Antibody substitutions against RlpA

The target is RlpA, a bacterial endolytic transglycosylase that cleaves cell-wall peptidoglycan. Its site here is an arginine-rich stretch of helix, strand and loop, and the binder is an antibody Fv. All structures and binding outcomes below come from computation, not measurement.

Target sequence: MKRCFLPLLLVSLLAGCAGSNMTGSGTGATERGNATYYAQRYGGRLTASGERLDLSAMTAAHRTLPFGTRVRVTRQDTGRQVTVRINDRGPYGRGRIIDLTPAAARRIGLIQAGVAPVSIEVVGQR

Starting Fv: VH: EVQLVESGGGLVQPGGSLRLSCAASGFTFSSYVMHWVRQAPGKGLEWVAVISVKNGNTAYADSVKGRFTISADTSKNTAYLQMNSLRAEDTAVYYCARAELDRPYVLDYWGQGTLVTVSS VL: DIQMTQSPSSLSASVGDRVTITCRASQDIDTELAWYQQKPGKAPKLLIYSADTLQSGVPSRFSGSGSGTDFTLTISSLQPEDFATYYCQQYVTKHPTFGQGTKVEIK

Predicted complex (target, then binder):
Amino acid sequence: MKRCFLPLLLVSLLAGCAGSNMTGSGTGATERGNATYYAQRYGGRLTASGERLDLSAMTAAHRTLPFGTRVRVTRQDTGRQVTVRINDRGPYGRGRIIDLTPAAARRIGLIQAGVAPVSIEVVGQR
Amino acid sequence: EVQLVESGGGLVQPGGSLRLSCAASGFTFSSYVMHWVRQAPGKGLEWVAVISVKNGNTAYADSVKGRFTISADTSKNTAYLQMNSLRAEDTAVYYCARAELDRPYVLDYWGQGTLVTVSS
Amino acid sequence: DIQMTQSPSSLSASVGDRVTITCRASQDIDTELAWYQQKPGKAPKLLIYSADTLQSGVPSRFSGSGSGTDFTLTISSLQPEDFATYYCQQYVTKHPTFGQGTKVEIK
Repeated sequence: MKRCFLPLLLVSLLAGCAGSNMTGSGTGATERGNATYYAQRYGGRLTASGERLDLSAMTAAHRTLPFGTRVRVTRQDTGRQVTVRINDRGPYGRGRIIDLTPAAARRIGLIQAGVAPVSIEVVGQR
Repeated sequence: EVQLVESGGGLVQPGGSLRLSCAASGFTFSSYVMHWVRQAPGKGLEWVAVISVKNGNTAYADSVKGRFTISADTSKNTAYLQMNSLRAEDTAVYYCARAELDRPYVLDYWGQGTLVTVSS
Repeated sequence: DIQMTQSPSSLSASVGDRVTITCRASQDIDTELAWYQQKPGKAPKLLIYSADTLQSGVPSRFSGSGSGTDFTLTISSLQPEDFATYYCQQYVTKHPTFGQGTKVEIK
């Protein structure tokens, strides 16, 4: 995001804010792109936050948002919404900004669609 | 500099038990994921177990599930592998390895290993 | 379980040669693949992750490519210190698995 570095303090820039397209920071920050969802074979592996991936939970992967961040995911083509908690990193494929669990994806019809244009909005932090 | 030093290997009879230690230094231990990977003599690599040091979540290879327990002690910067009901096929060099939280299965640093021999 | 099959099992090459090692997954693993180098008597060392991303400190003569089920490790100009066994690893599933290894010998 444009504030990924605190300009001087986050000298641990080696890890940087690579890959963020968020507009704004904190609650209310938004990003547009495509959503996908985890295949079943990912179930049970450790996420980047150290949790086991529970495909029935309302969680998602995002490249840069802090773990525990809650985002509202809105399908741009249908207006359907789901709120998820960020507990993993990725996706890294072109144009994708968020990977949902199948349970969360089902709430917005993403299982049948496979991939859909979404906007995400930060609505809280745990 | 990052270091991972395994210890606790040795000769043990089938059915016996052994506890391996992996002493970590040079990085923030609680910010990493720890793994054990083994290599039987003359063979390839076999993943054994993983622990997220931050929250204690674990997973195990089917070949060791129920017999081996991975754990971590943040006060000592040490991961452990408790091995029970050992079998001849558990004979291997056991490596501990670490992974960053963001890529929890990418093993970016490995210890030099400790040999476990299970023999009558 | 996802099986990882490497080819060849071993090869001999001269210093300066271009060396290619392949790794095939029994199922689609996207790009969740890493490559490791192991010299005799030593621990493995990470070379590449995410199929094509070079680990910090690894010489640029190493490169990786592929997605889905077919992956390649390339050494563009083999050096004497590249004599080792190379392993691929998938990490899509909760039970990561390694290929059986490819031994590279210098003629």

Numbering runs sequentially along each chain. Antibody residues are marked heavy or light, and unmarked residues are the target's. The site spans R41 to R52, with F67 and R89 nearby. Each mutant is made from, and compared with, the best design so far, called the working design.

1. Owing to light E32T, the predicted complex weakens sharply. This CDR-L1 glutamate only grazes the target's Y42 and R45, yet with threonine there is no reliable binding mode. A long acidic side chain near an arginine may matter more than those faint contacts suggest.

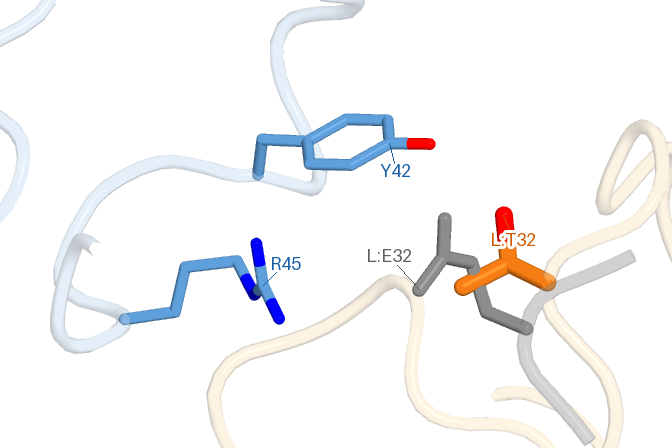
Light E32T beside Y42 and R45, with the old side chain gray, the new one orange and target residues blue. Only one of the repeated predictions is pictured each time, with dashes for its possible hydrogen bonds; the text counts only contacts that most of the models share.

2. The heavy Y105F mutant is predicted to bind far more weakly than the working design. The CDR-H3 tyrosine lies against R45 and L46 and hydrogen-bonds to the L46 backbone. Phenylalanine keeps the ring but yields no dependable arrangement of the complex, which points to the hydroxyl as an anchor.

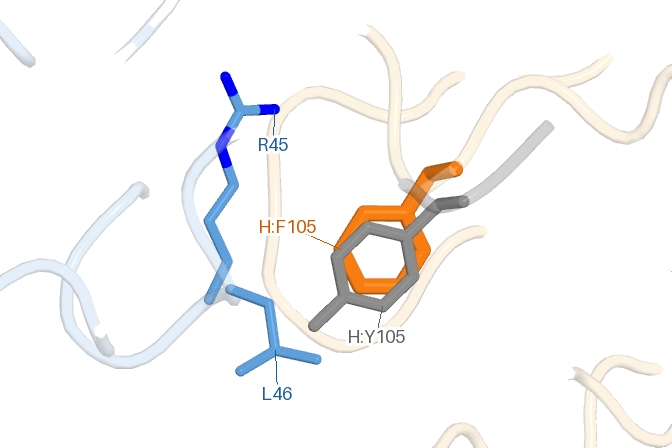
Heavy Y105F with target R45 and L46.

3. Swapping in light V92L leaves predicted binding about the same. Valine and leucine both rest against R41 and Y42 from CDR-L3, so the extra carbon in this shape brings no evident gain. Valine stays.

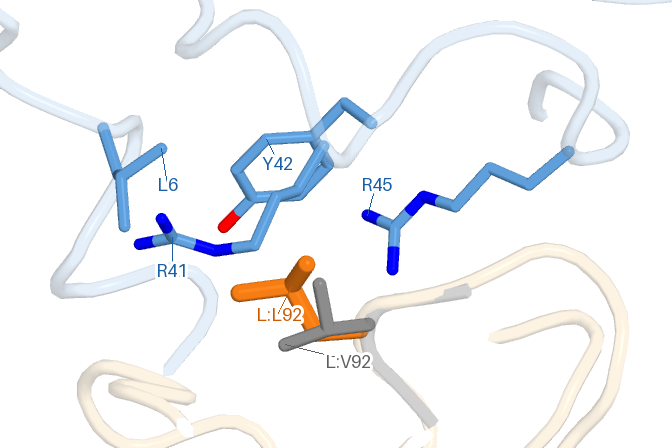
Light V92L near target R41, Y42 and R45, with the old binder laid onto the new pose.

4. With heavy T58Y, the modelled complex holds about as before. This CDR-H2 residue hydrogen-bonds to R52 through its own backbone, which tyrosine does equally well. Elsewhere, heavy D102 loses its packing against R89. The substitution is not kept.

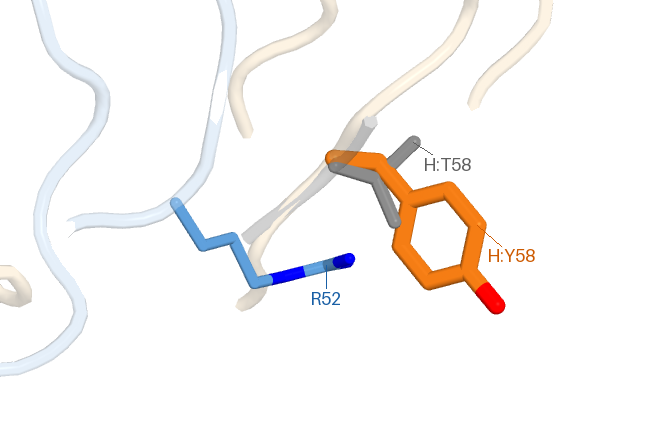
Heavy T58Y with target R52.

5. For heavy Y105T, predicted binding is far weaker, and the antibody cannot be placed with confidence. Threonine has a hydroxyl but is probably too short to reach the L46 backbone or cover R45 and L46. Together with the phenylalanine result, this suggests that the hydroxyl needs the ring to position it.

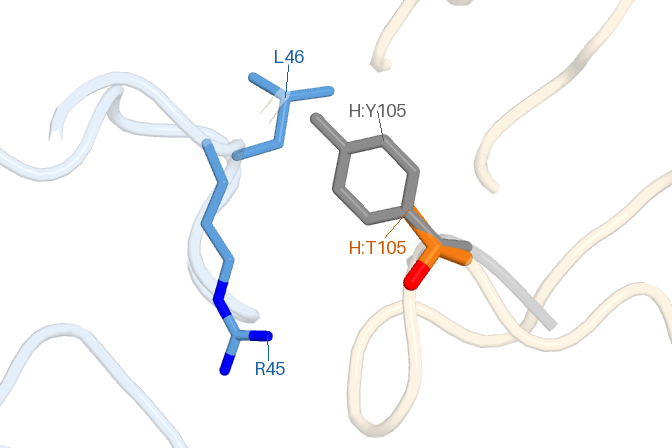
Heavy Y105T with target R45 and L46.

6. Introducing heavy L101Q gives a stronger predicted binder, which becomes the working design. In CDR-H3, leucine just brushes A48, while glutamine lightly touches A48, S49 and F67. An amide may suit the polar backbone of this target loop better than a hydrocarbon. The contacts are slight, however, and light D30 loses its salt bridge to R41, so they do not fully explain the gain.

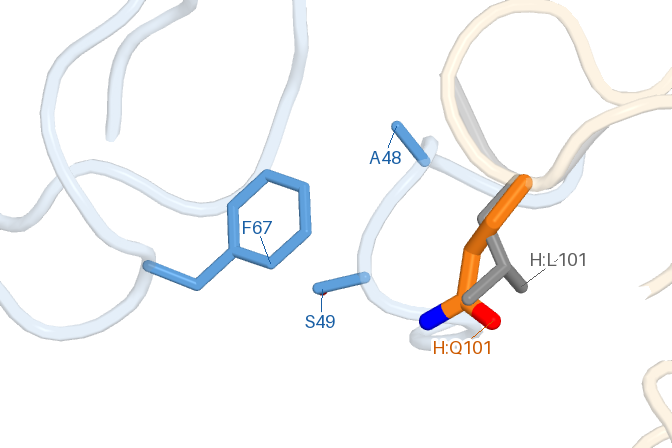
Heavy L101Q near target A48, S49 and F67, with the old binder laid onto the new pose.

7. Light D30E leaves the computed complex about as stable as before. The longer acid in CDR-L1 keeps the hydrogen bond to Y42, leans against that residue and reaches R96 for a salt bridge. The added contacts bring no net benefit, perhaps because a flexible side chain pays for being held still. Aspartate stays.

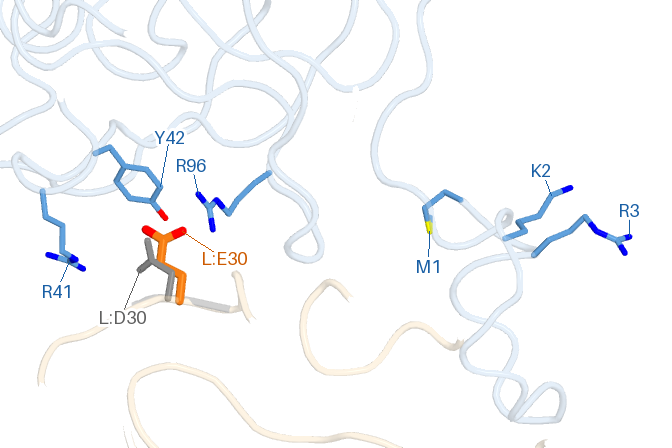
Light D30E with target R41, Y42 and R96.

8. The heavy D102T mutant is expected to bind on a par with the working design. The CDR-H3 aspartate sits against R89 and forms a salt bridge with it, whereas threonine only skims A48 and R89. Light E32 also loses its packing with Y42. The ion pair appears dispensable, but removing it gains nothing, so aspartate remains.

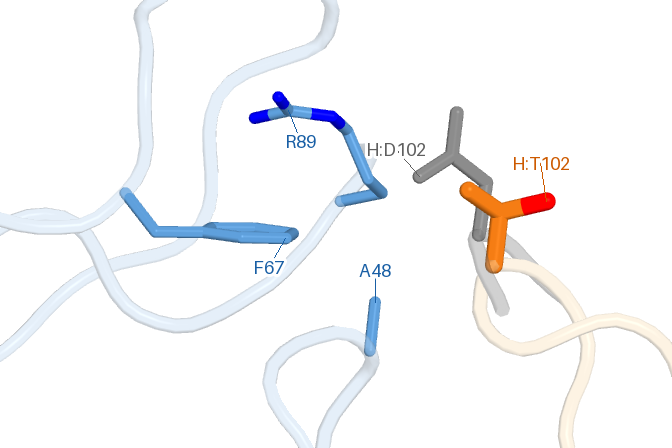
Heavy D102T with target A48, F67 and R89.

9. Swapping in heavy S52R makes a weaker predicted binder. The small CDR-H2 serine has only glancing contact with L46 and G50, while arginine presses against G50. Its bulk may crowd this close approach, and its positive charge is probably unwelcome on an arginine-rich surface.

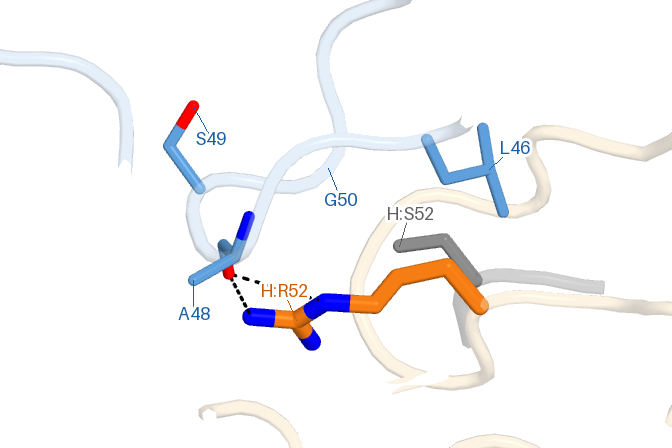
Heavy S52R with target L46, A48, S49 and G50.

10. Owing to heavy V50Q, the modelled complex weakens. Both side chains contact L46 from CDR-H2, and the mutant even adds packing between heavy V33 and L46 and between light D28 and R41. The likely cost is chemical: a polar amide is a poorer partner for leucine than valine is.

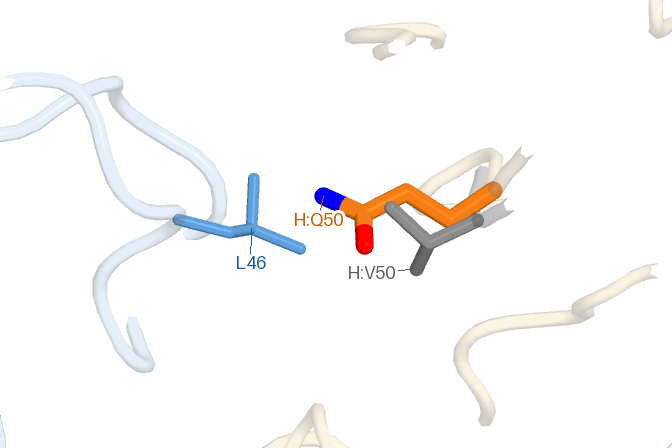
Heavy V50Q with target L46.

11. Predicted binding of light D28E matches that of the working design, which stays unchanged. This CDR-L1 position keeps its backbone hydrogen bond to R41 but trades a salt bridge with that arginine for packing, while light E32 loses its packing with Y42. The preserved backbone bond may be why the trade matters little.

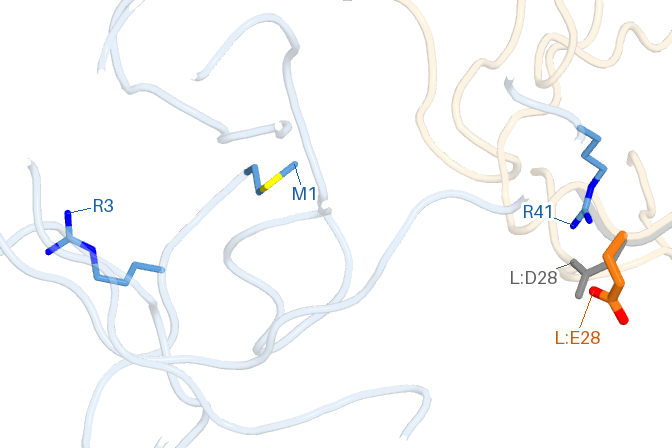
Light D28E with target M1, R3 and R41.

12. Introducing light T93R leaves a much weaker predicted binder. The CDR-L3 threonine lies against R41, and with arginine in its place no trustworthy pose emerges. A long positive side chain beside the target's own arginine plausibly brings both repulsion and crowding.

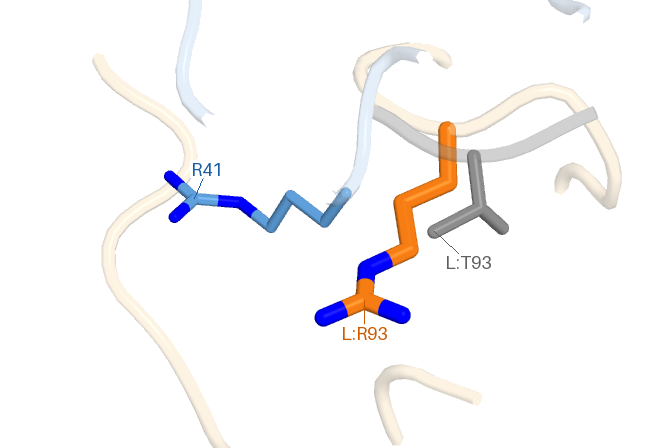
Light T93R with target R41.

13. With light V92I, the predicted complex strengthens, and the substitution is carried forward. Isoleucine meets R41 and Y42 just as valine does, and light D28 loses its salt bridge to R41, so the contacts alone do not explain the gain. Isoleucine adds a carbon while keeping valine's beta branch, which may fill the space better than leucine does in the earlier background.

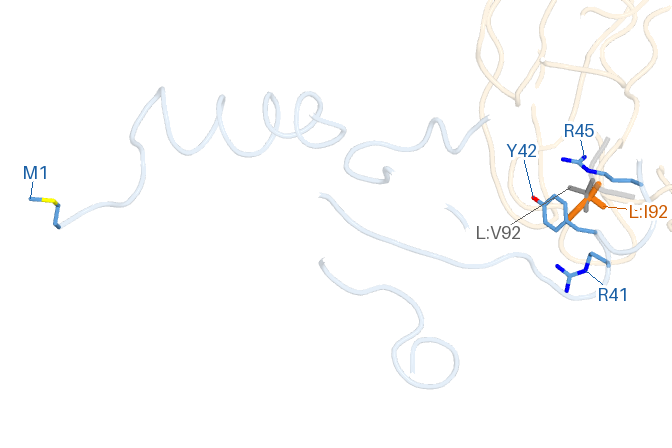
Light V92I with target R41, Y42 and R45.

14. The heavy V33F mutant is predicted to bind more strongly and becomes the working design. Valine in CDR-H1 makes no lasting contact, but the phenyl ring reaches L46, A48 and G50, and heavy Q101 now settles against A48. In exchange, heavy N57 loses its hydrogen bond and packing with R52, and heavy Q101 its hydrogen bond to the A48 backbone. Covering this nonpolar patch seems to outweigh those losses.

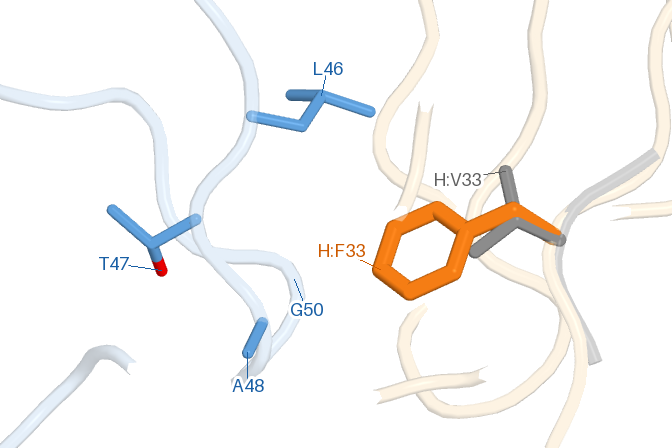
Heavy V33F with target L46, T47, A48 and G50.

15. Swapping in light D30L gives an equally good binder in the prediction, and it is not kept. Leucine replaces the hydrogen bond to Y42 with nonpolar contact, while heavy D102 loses its salt bridge to R89. Tyrosine offers both polar and hydrophobic surfaces, which may explain why aspartate, glutamate and leucine all serve here.

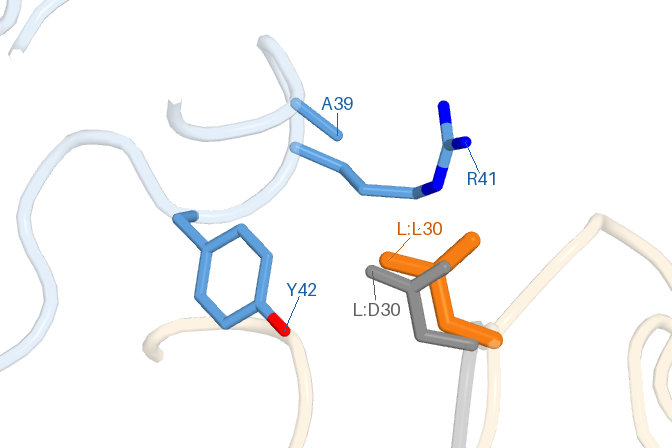
Light D30L with target A39, R41 and Y42.

16. With heavy T58E, the modelled complex is about as strong as before, so threonine stays. The backbone hydrogen bond to R52 persists, and the new acid forms no salt bridge with it. As with tyrosine at this position, the main chain seems to do the work.

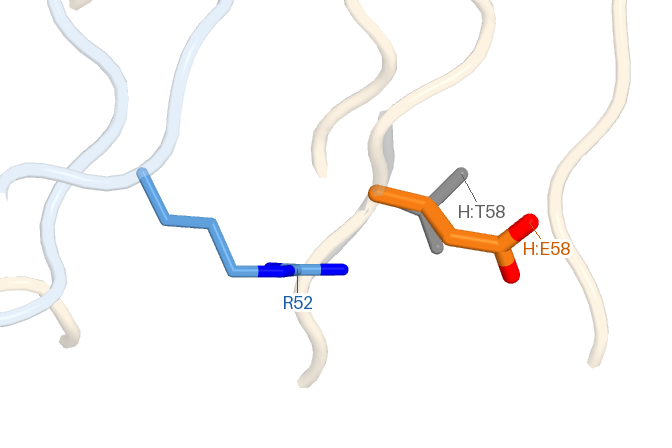
Heavy T58E with target R52.

17. For light D52E, expected binding is level with the working design. Neither acid makes a persistent target contact from this CDR-L2 position, so lengthening the side chain has little to act on. Aspartate is retained.

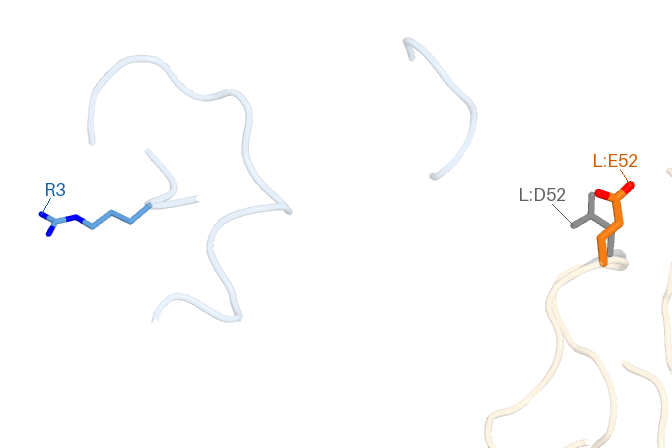
Light D52E with target R3.

The best design overall carries heavy V33F+L101Q and light V92I. It is predicted to bind far better than the starting Fv, with a confidently modelled interface.

Final Fv: VH: EVQLVESGGGLVQPGGSLRLSCAASGFTFSSYFMHWVRQAPGKGLEWVAVISVKNGNTAYADSVKGRFTISADTSKNTAYLQMNSLRAEDTAVYYCARAEQDRPYVLDYWGQGTLVTVSS VL: DIQMTQSPSSLSASVGDRVTITCRASQDIDTELAWYQQKPGKAPKLLIYSADTLQSGVPSRFSGSGSGTDFTLTISSLQPEDFATYYCQQYITKHPTFGQGTKVEIK

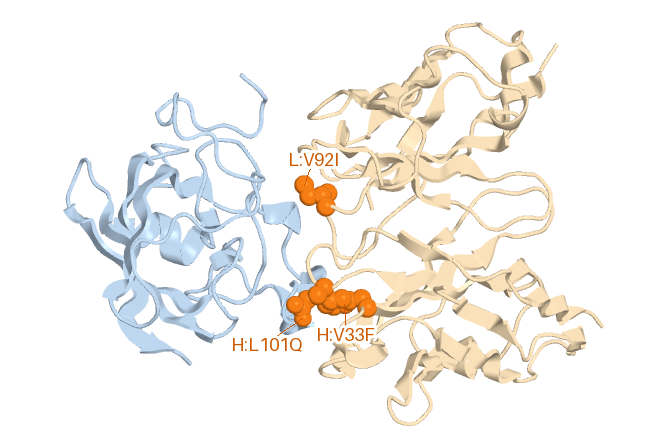
The whole final complex, with the target pale blue, the binder pale orange and side chains that differ from the start as orange spheres.

The predictions favor a binder that covers the target's L46 and its neighbors with nonpolar side chains: phenylalanine at heavy 33, valine at heavy 50 and tyrosine at heavy 105, whose hydroxyl can bond to the L46 backbone. Glutamine is preferred to leucine at heavy 101, beside A48 and F67. On the light chain, they favor isoleucine at 92 against R41 and Y42, and glutamate at 32, which in the final model contacts Y42 and forms a salt bridge with R45.

Backbone hydrogen bonds complete the predicted interface, from light D28 to R41, light Y91 to R45 and heavy T58 to R52, while heavy N55 and N57 bond to the G50 backbone. Heavy 58 and 102 and light 28, 30 and 52 tolerate the replacements tried, and an added salt bridge need not help. The predictions argue against arginine at heavy 52 or light 93, glutamine at heavy 50, threonine at light 32, and giving up the tyrosine at heavy 105.